# Nanobody mutations at the surface of a Burkholderiales DUF4180 protein

The nanobody covers a surface of helices and loops on its target, a DUF4180 domain-containing protein from Burkholderiales. All structures and effects described here come from a model's assessment of the interface and are computed, not measured.

Target sequence: MRSVIIPMGTVRILHCPAQEGRIASEGDTDSLLSAAWEHCAQLVAIDASCLDESFFQLSSGLAGRLVQRFVNYRMPLAILGQLGRHLDASRALSDYVRESNHGNAVWFLDRFADLESRLGSDVLAPRRPLR

Starting nanobody sequence: QWQLVESGGGLVQAGGSLRLSCTASGFPVSGVYMGWYRQTAGNEREWVALITDDGFTLYADSVKGRFTISRDNAKNTVYLQMNSLKPEDTAVYYCTAQEVYGKRRGPIYWGQGTPVTVSS

The predicted pose of the binder on its target:
């Protein structure tokens, strides 16, 4: 899984841009979390195309399991991209996305740039230099 | 005052095992994120393993399956069990502690380090 660190103010974001690889398991999620921790990221942003299609079918349980892994490590998650057809096909997903966007564990946003409005001063953590 | 004291480093043959210990004082290890980093000469410190305050563990890909982080809350001590050691595991190993507040992270506290040499 290719990823890059993008600074946004004082926040370091591990960004997984659109790619053909798919995140379908807790093992895939743990690889992202390991990369995030290794590079001192404070948030992981994943293009929705990186996720297996079953993520958007809430009955599969995949969304719940993946998001819970990020919560367990206190690593905020953003899922980027247009979800139109998935939302049109599932009221449960539409409700889930809406409720998630009112919280702080996972955000569903159209574009990477939309993170800036979500990352207020209260979300930013000071970083110390390594000794 | 927060302090971290590593021990258990030394010389070991490739394929062998070693257990590092890190005893904390000034705070409970169960209340923070504990971790291990390592550093080879002339290089930046590299993250090795993490254990969260709730006990979830995470490992760098280079050590996954060979290293295990654990803790003993009664001894206020964190361990790194290192199995199937390779010469590239030769480094100074540092214990770390870090508070995590919701989405924010506190400063990283570092031990003095314990050297590990794996001979071929």
């Amino acid at each position: 899984m290719r990823s890059v660190i993008i600074p946004m103010g004082t926040v370091r974001i591990l960004h997984c841009p659109a790619q053909e690889g798919r995140i379908a398991s807790e093992g895939d999620t743990d690889s992202l979390l390991s990369a995030a921790w290794e590079h001192c990221a404070q948030l992981v942003a994943i293009d929705a195309s990186c996720l297996d299609e079953s993520f958007f079918q809430l009955s599969s349980g995949l969304a719940g399991r993946l998001v819970q892994r990020f919560v367990n490590y206190r690593m905020p998650l953003a899922i980027l991209g247009q979800l139109g057809r998935h939302l049109d096909a599932s009221r449960a997903l539409s409700d889930y996305v809406r409720e998630s966007n009112h919280g702080n564990a996972v955000w569903f946003l159209d574009r990477f740039a939309d993170l800036e409005s979500r990352l207020g001063s209260d979300v930013l953590a000071p970083r110390r230099p390594l000794r | 005052q927060w302090q971290l004291v590593e021990s258990g480093g030394g010389l070991v043959q490739a394929g062998g095992s070693l257990r590092l210990s890190c005893t904390a004082s000034g705070f409970p290890v169960s209340g923070v994120y504990m971790g291990w980093y390592r550093q080879t000469a002339g290089n930046e410190r590299e993250w090795v393993a993490l254990i969260t305050d709730d006990g979830f563990t995470l490992y760098a890909d280079s050590v996954k399956g060979r290293f295990t982080i654990s803790r003993d809350n009664a001894k206020n001590t964190v361990y790194l069990q290192m199995n199937s050691l390779k010469p590239e595991d030769t480094a100074v190993y540092y214990c770390t502690a870090q508070e995590v507040y919701g989405k924010r992270r506190g400063p990283i506290y570092w031990g003095q380090g314990t050297p590990v040499t794996v001979s071929s």

Numbering is sequential along each chain and follows no antibody scheme. The helical part of the target site, including L33, S34, W37 and Y73, meets the binder's CDR1, CDR2 and framework. Target loops around R74, P76 and L124 mostly face CDR3. Each step is compared with the parent sequence, meaning the best design up to that point.

## Step 1: L58V

L58V, in CDR2, is predicted to destabilize the complex severely. The original leucine rests against target D30, L33, S34 and Y73, whereas the valine variant cannot be placed reliably. Valine is shorter and branches next to the backbone, so it may fail to reach across this helical patch. Leucine stays.

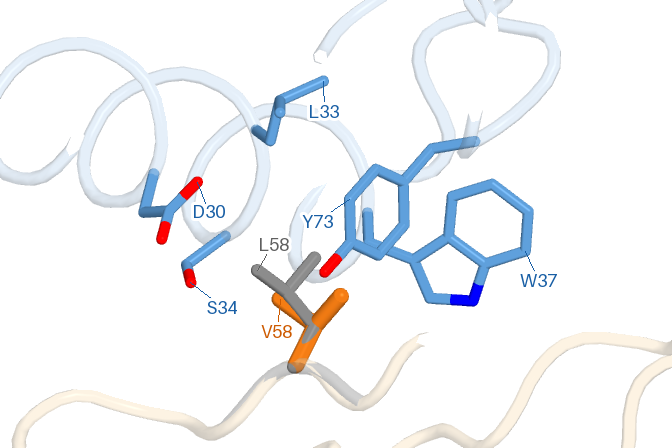
L58V laid onto the parent's pose, with the old side chain in gray, the new one in orange, and target D30, L33, S34, W37 and Y73 in blue. Dashes in these pictures mark polar contacts in a single prediction; a bond that most other predictions lack is treated as absent in the text.

## Step 2: Y59H

Y59H, also in CDR2, leaves predicted stability about the same. Tyrosine and histidine both hydrogen bond to target S34 through their backbone, which probably explains why the exchange matters little. Binder W2 also picks up a contact with target L130, without evident benefit. The parent sequence is unchanged.

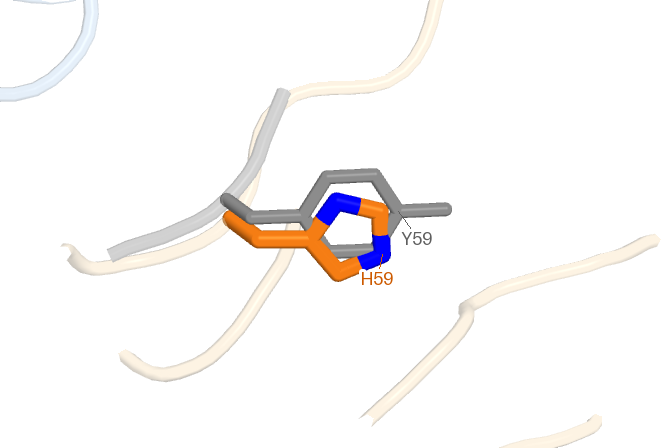
Y59H, with no target residue near enough to be drawn.

## Step 3: F56N

With F56N in CDR2, the nanobody is far less likely to bind, by the model. Phenylalanine lies against target N72 and Y73, and no dependable binding geometry emerges with asparagine. A small polar amide presumably cannot replace the ring's broad nonpolar face, and the mutation is dropped.

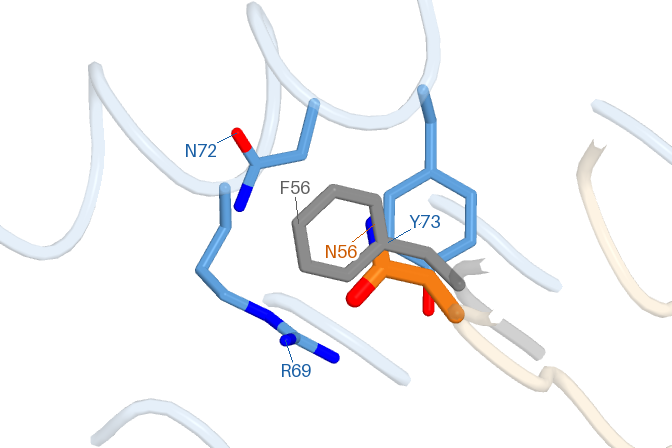
F56N beside target R69, N72 and Y73.

## Step 4: P107L

The model predicts that P107L, in CDR3, strongly destabilizes the complex. Proline has no persistent target contact and the leucine variant's placement is uncertain, so contacts do not explain the result. One possibility is that proline's restricted backbone helps hold CDR3 in shape. Proline is retained.

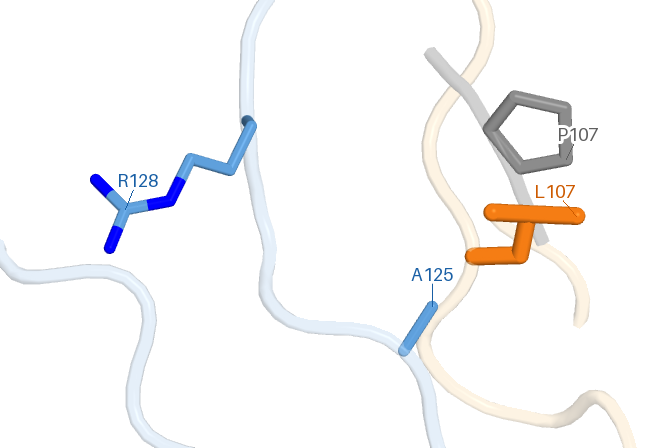
P107L with target A125 and R128.

## Step 5: K103F

K103F, in CDR3, is predicted to stabilize the complex. Lysine touches target P76 and N104 and hydrogen bonds to the latter's backbone. Phenylalanine gives up that bond and settles among target L43, P76, W107 and L124, a nonpolar group that plausibly suits a ring better than a charged amine. Binder E99 also gains contacts with target P129 and L130, including a hydrogen bond to the L130 backbone. K103F enters the parent sequence.

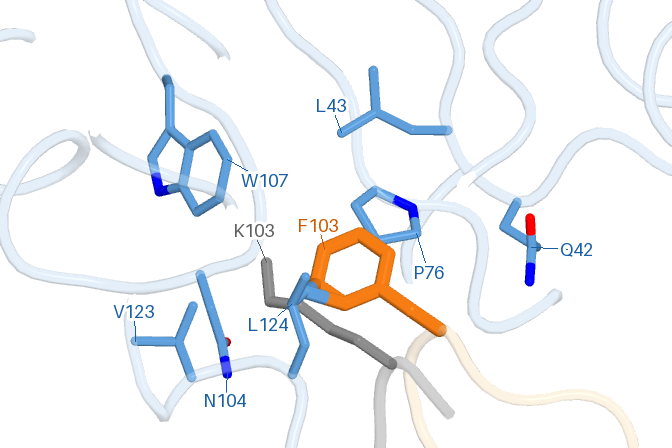
K103F among target Q42, L43, P76, N104, W107, V123 and L124.

## Step 6: L58I

L58I makes binding less likely, by the model. Isoleucine meets target L33, S34 and Y73 just as leucine does, although its branch near the backbone may fit them less well. Elsewhere, binder E46 comes close to the similarly negative target E38, and several CDR3 contacts rearrange, so the cost need not be wholly local. Leucine is kept.

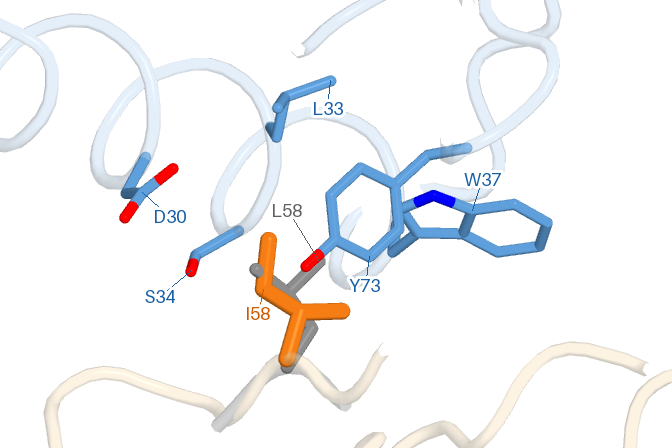
L58I with target D30, L33, S34, W37 and Y73.

## Step 7: L58W

A large destabilization is predicted for L58W. Leucine fits against target L33, S34 and Y73, but with tryptophan the model finds no convincing arrangement of the two proteins. The indole is probably too bulky for this space, suggesting that hydrophobicity alone is insufficient. The mutation is not carried forward.

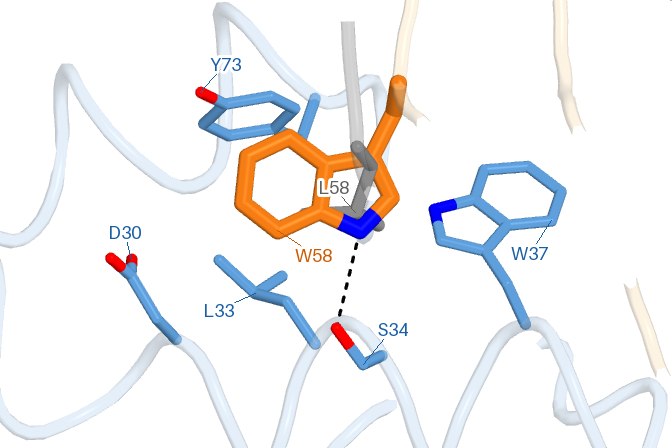
L58W beside target D30, L33, S34, W37 and Y73.

## Step 8: R105K

The CDR3 variant R105K is about as likely to bind as the parent sequence, by the model. Arginine contacts target W37 and Q42, while lysine keeps only W37. Both are long and positively charged, which may be enough to serve beside the target's tryptophan ring. Arginine remains.

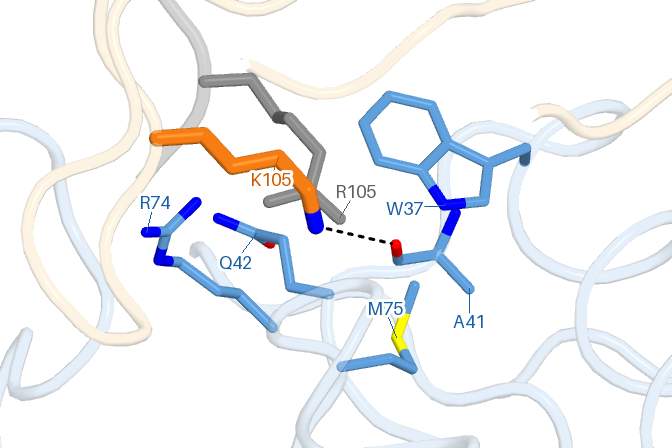
R105K with target W37, A41, Q42, R74 and M75.

## Step 9: L58V

L58V, now in a parent sequence carrying K103F, is again predicted to destabilize the complex greatly. Leucine's contacts with target L33, S34 and Y73 give way to an unreliable placement. The gain in CDR3 evidently cannot make up for the shorter side chain in CDR2, and leucine stays.

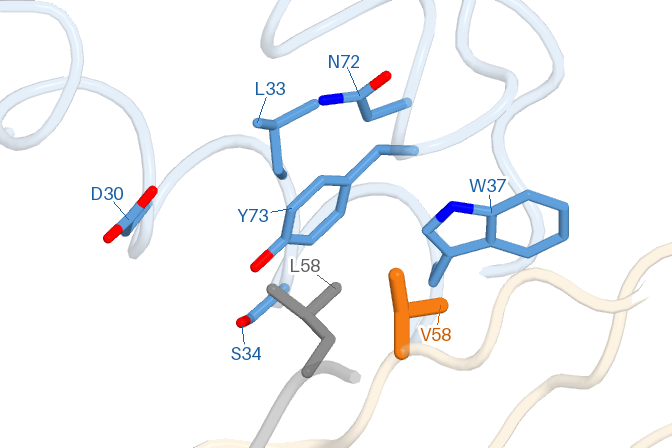
L58V with target D30, L33, S34, W37, N72 and Y73.

## Step 10: Y101E

Y101E, in CDR3, makes the nanobody more likely to bind, by the model. Tyrosine lies along target R127 and R128 and hydrogen bonds to the R128 backbone. Glutamate stays against target R127 and forms a salt bridge with it, and binder E99 gains one too while losing its hydrogen bond to target L130. Charge pairing with this arginine-rich stretch is a reasonable explanation, though binder F103 also trades target L43 for R74 and M75. The parent sequence becomes Y101E+K103F.

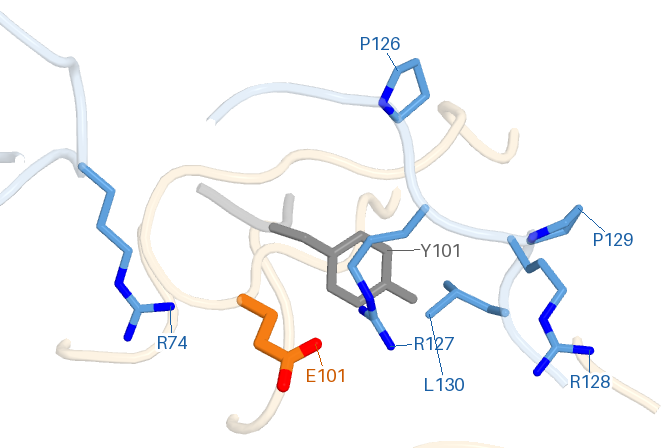
Y101E with target R74, P126, R127, R128, P129 and L130.

## Step 11: T57S

T57S, in CDR2, is predicted to destabilize the complex. Either residue hydrogen bonds to target Y73 through its backbone, so the direct contact does not account for the difference. Target R74 gains a salt bridge with binder D54 but loses a hydrogen bond with the backbone of binder V100. Threonine, whose branching may steady the local backbone, is retained.

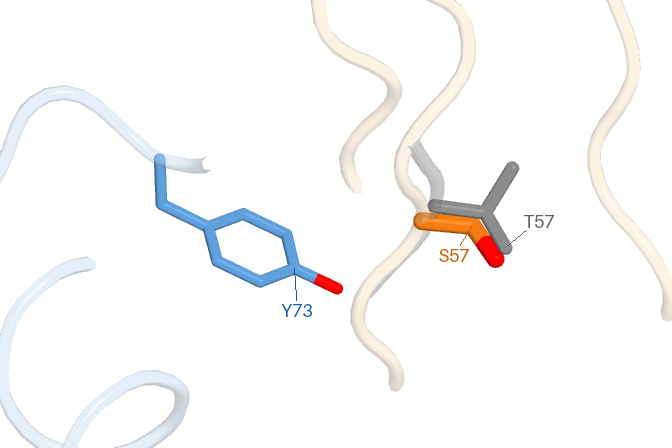
T57S next to target Y73.

## Step 12: Y33F

The prediction for Y33F, in CDR1, is a more stable complex. Tyrosine touches target W37 and R74 and hydrogen bonds to the backbone of target Y73. Phenylalanine loses that bond but nestles against W37, Y73 and R74, and binder R104 gains contact with target L124. The hydroxyl may cost more to bury than its bond repays. The parent sequence is now Y33F+Y101E+K103F.

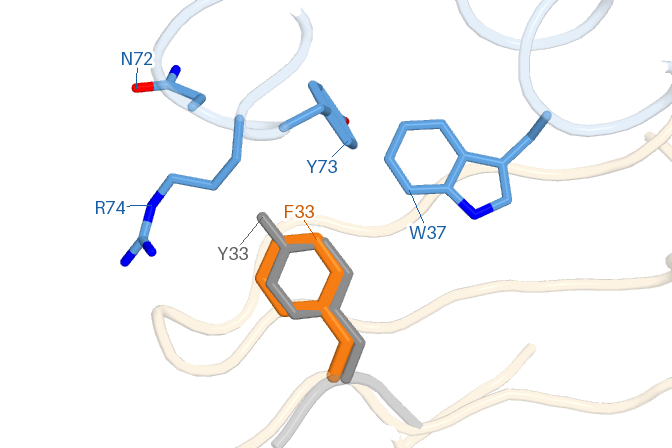
Y33F among target W37, N72, Y73 and R74.

## Step 13: G31S

G31S, in CDR1, has no appreciable effect on predicted stability. Neither glycine nor serine maintains contact with the target, consistent with a peripheral position. Binder W2 and R104 lose contact with target R131 and L124, respectively, at no clear cost. Glycine is kept.

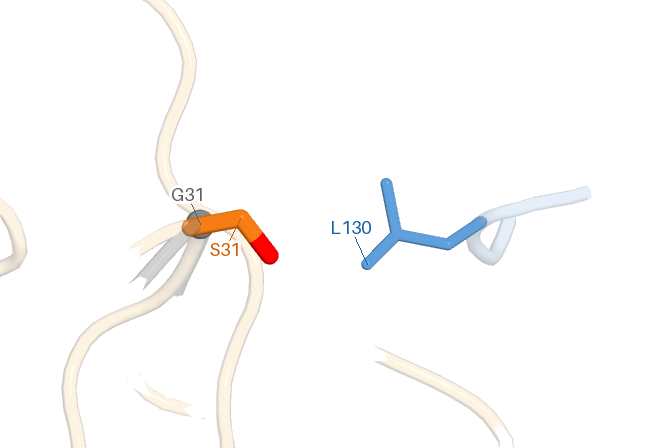
G31S with target L130.

## Step 14: L58Q

By the model, L58Q leaves the nanobody much less likely to bind. Leucine here contacts target L33, S34, W37 and Y73, whereas glutamine reaches only D30 and Y73. Its polar amide seems poorly suited to the nonpolar surface of target L33 and W37. The parent sequence stands.

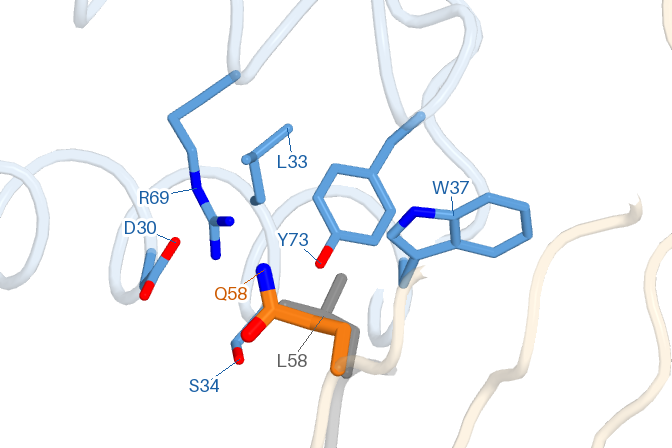
L58Q with target D30, L33, S34, W37, R69 and Y73.

## Step 15: V100E

V100E, in CDR3, is expected to destabilize the complex. Glutamate keeps valine's contact with target R74 and adds a salt bridge, but the nanobody shifts on the target. Binder F103 loses target R74 and M75, and binder W2 loses target R131. These disturbances appear to outweigh the new charge pair, and valine is retained.

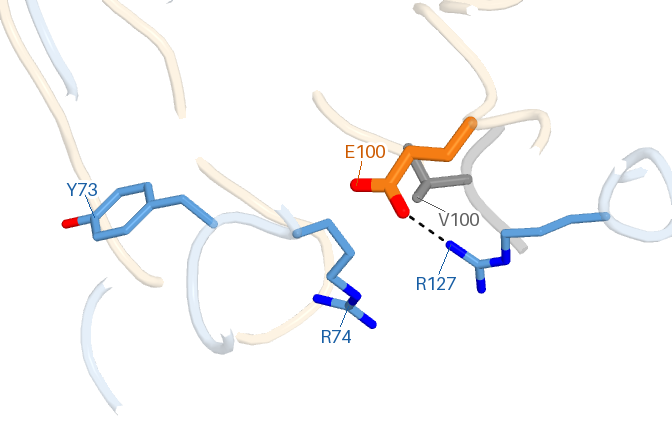
V100E beside target Y73, R74 and R127.

## Y33F+Y101E+K103F

The best design of the series is Y33F+Y101E+K103F, which the model rates as far more likely to bind than the starting nanobody.

Final nanobody sequence: QWQLVESGGGLVQAGGSLRLSCTASGFPVSGVFMGWYRQTAGNEREWVALITDDGFTLYADSVKGRFTISRDNAKNTVYLQMNSLKPEDTAVYYCTAQEVEGFRRGPIYWGQGTPVTVSS

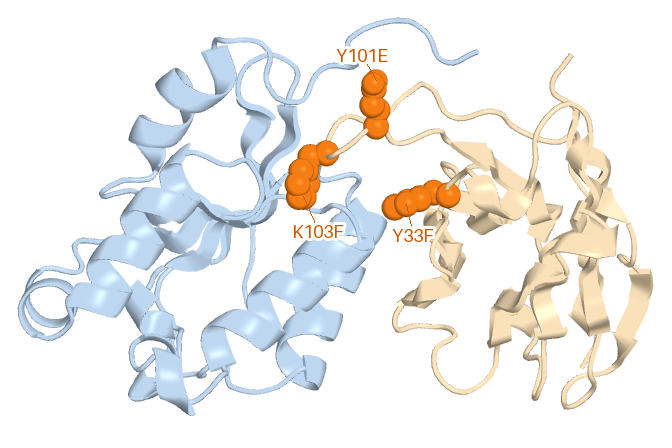
The whole final complex, with the target in pale blue, the binder in pale orange and the side chains of Y33F+Y101E+K103F as orange spheres.

## What this target wants from a binder

The predictions favor well-fitted nonpolar side chains over target L33, W37 and Y73, supplied by binder F33, W47, L50, F56 and L58. Leucine at binder position 58 outranks valine, isoleucine, tryptophan and glutamine. Phenylalanine is preferred to tyrosine at 33 and strongly preferred to asparagine at 56. Binder positions 57 and 59 bond through the backbone, yet only 59 tolerates the substitution tried.

On the target's loops, the model favors an aromatic ring at binder 103, near target P76, and glutamate at binder 101, near target R127. The latter's salt bridge is not among the final design's steady contacts, so its role is less certain. Target R74 pairs with binder D53 and lies against binder V100, while binder R104 and R105 hydrogen bond to the target backbone, with lysine an acceptable substitute at 105 where it is tried.

The predictions argue against reshaping binder L58, making F56 small and polar, trimming T57 to serine, or replacing P107 with leucine, even though that proline has no lasting target contact. They also disfavor glutamate at binder 100, where an added salt bridge comes with lost packing elsewhere.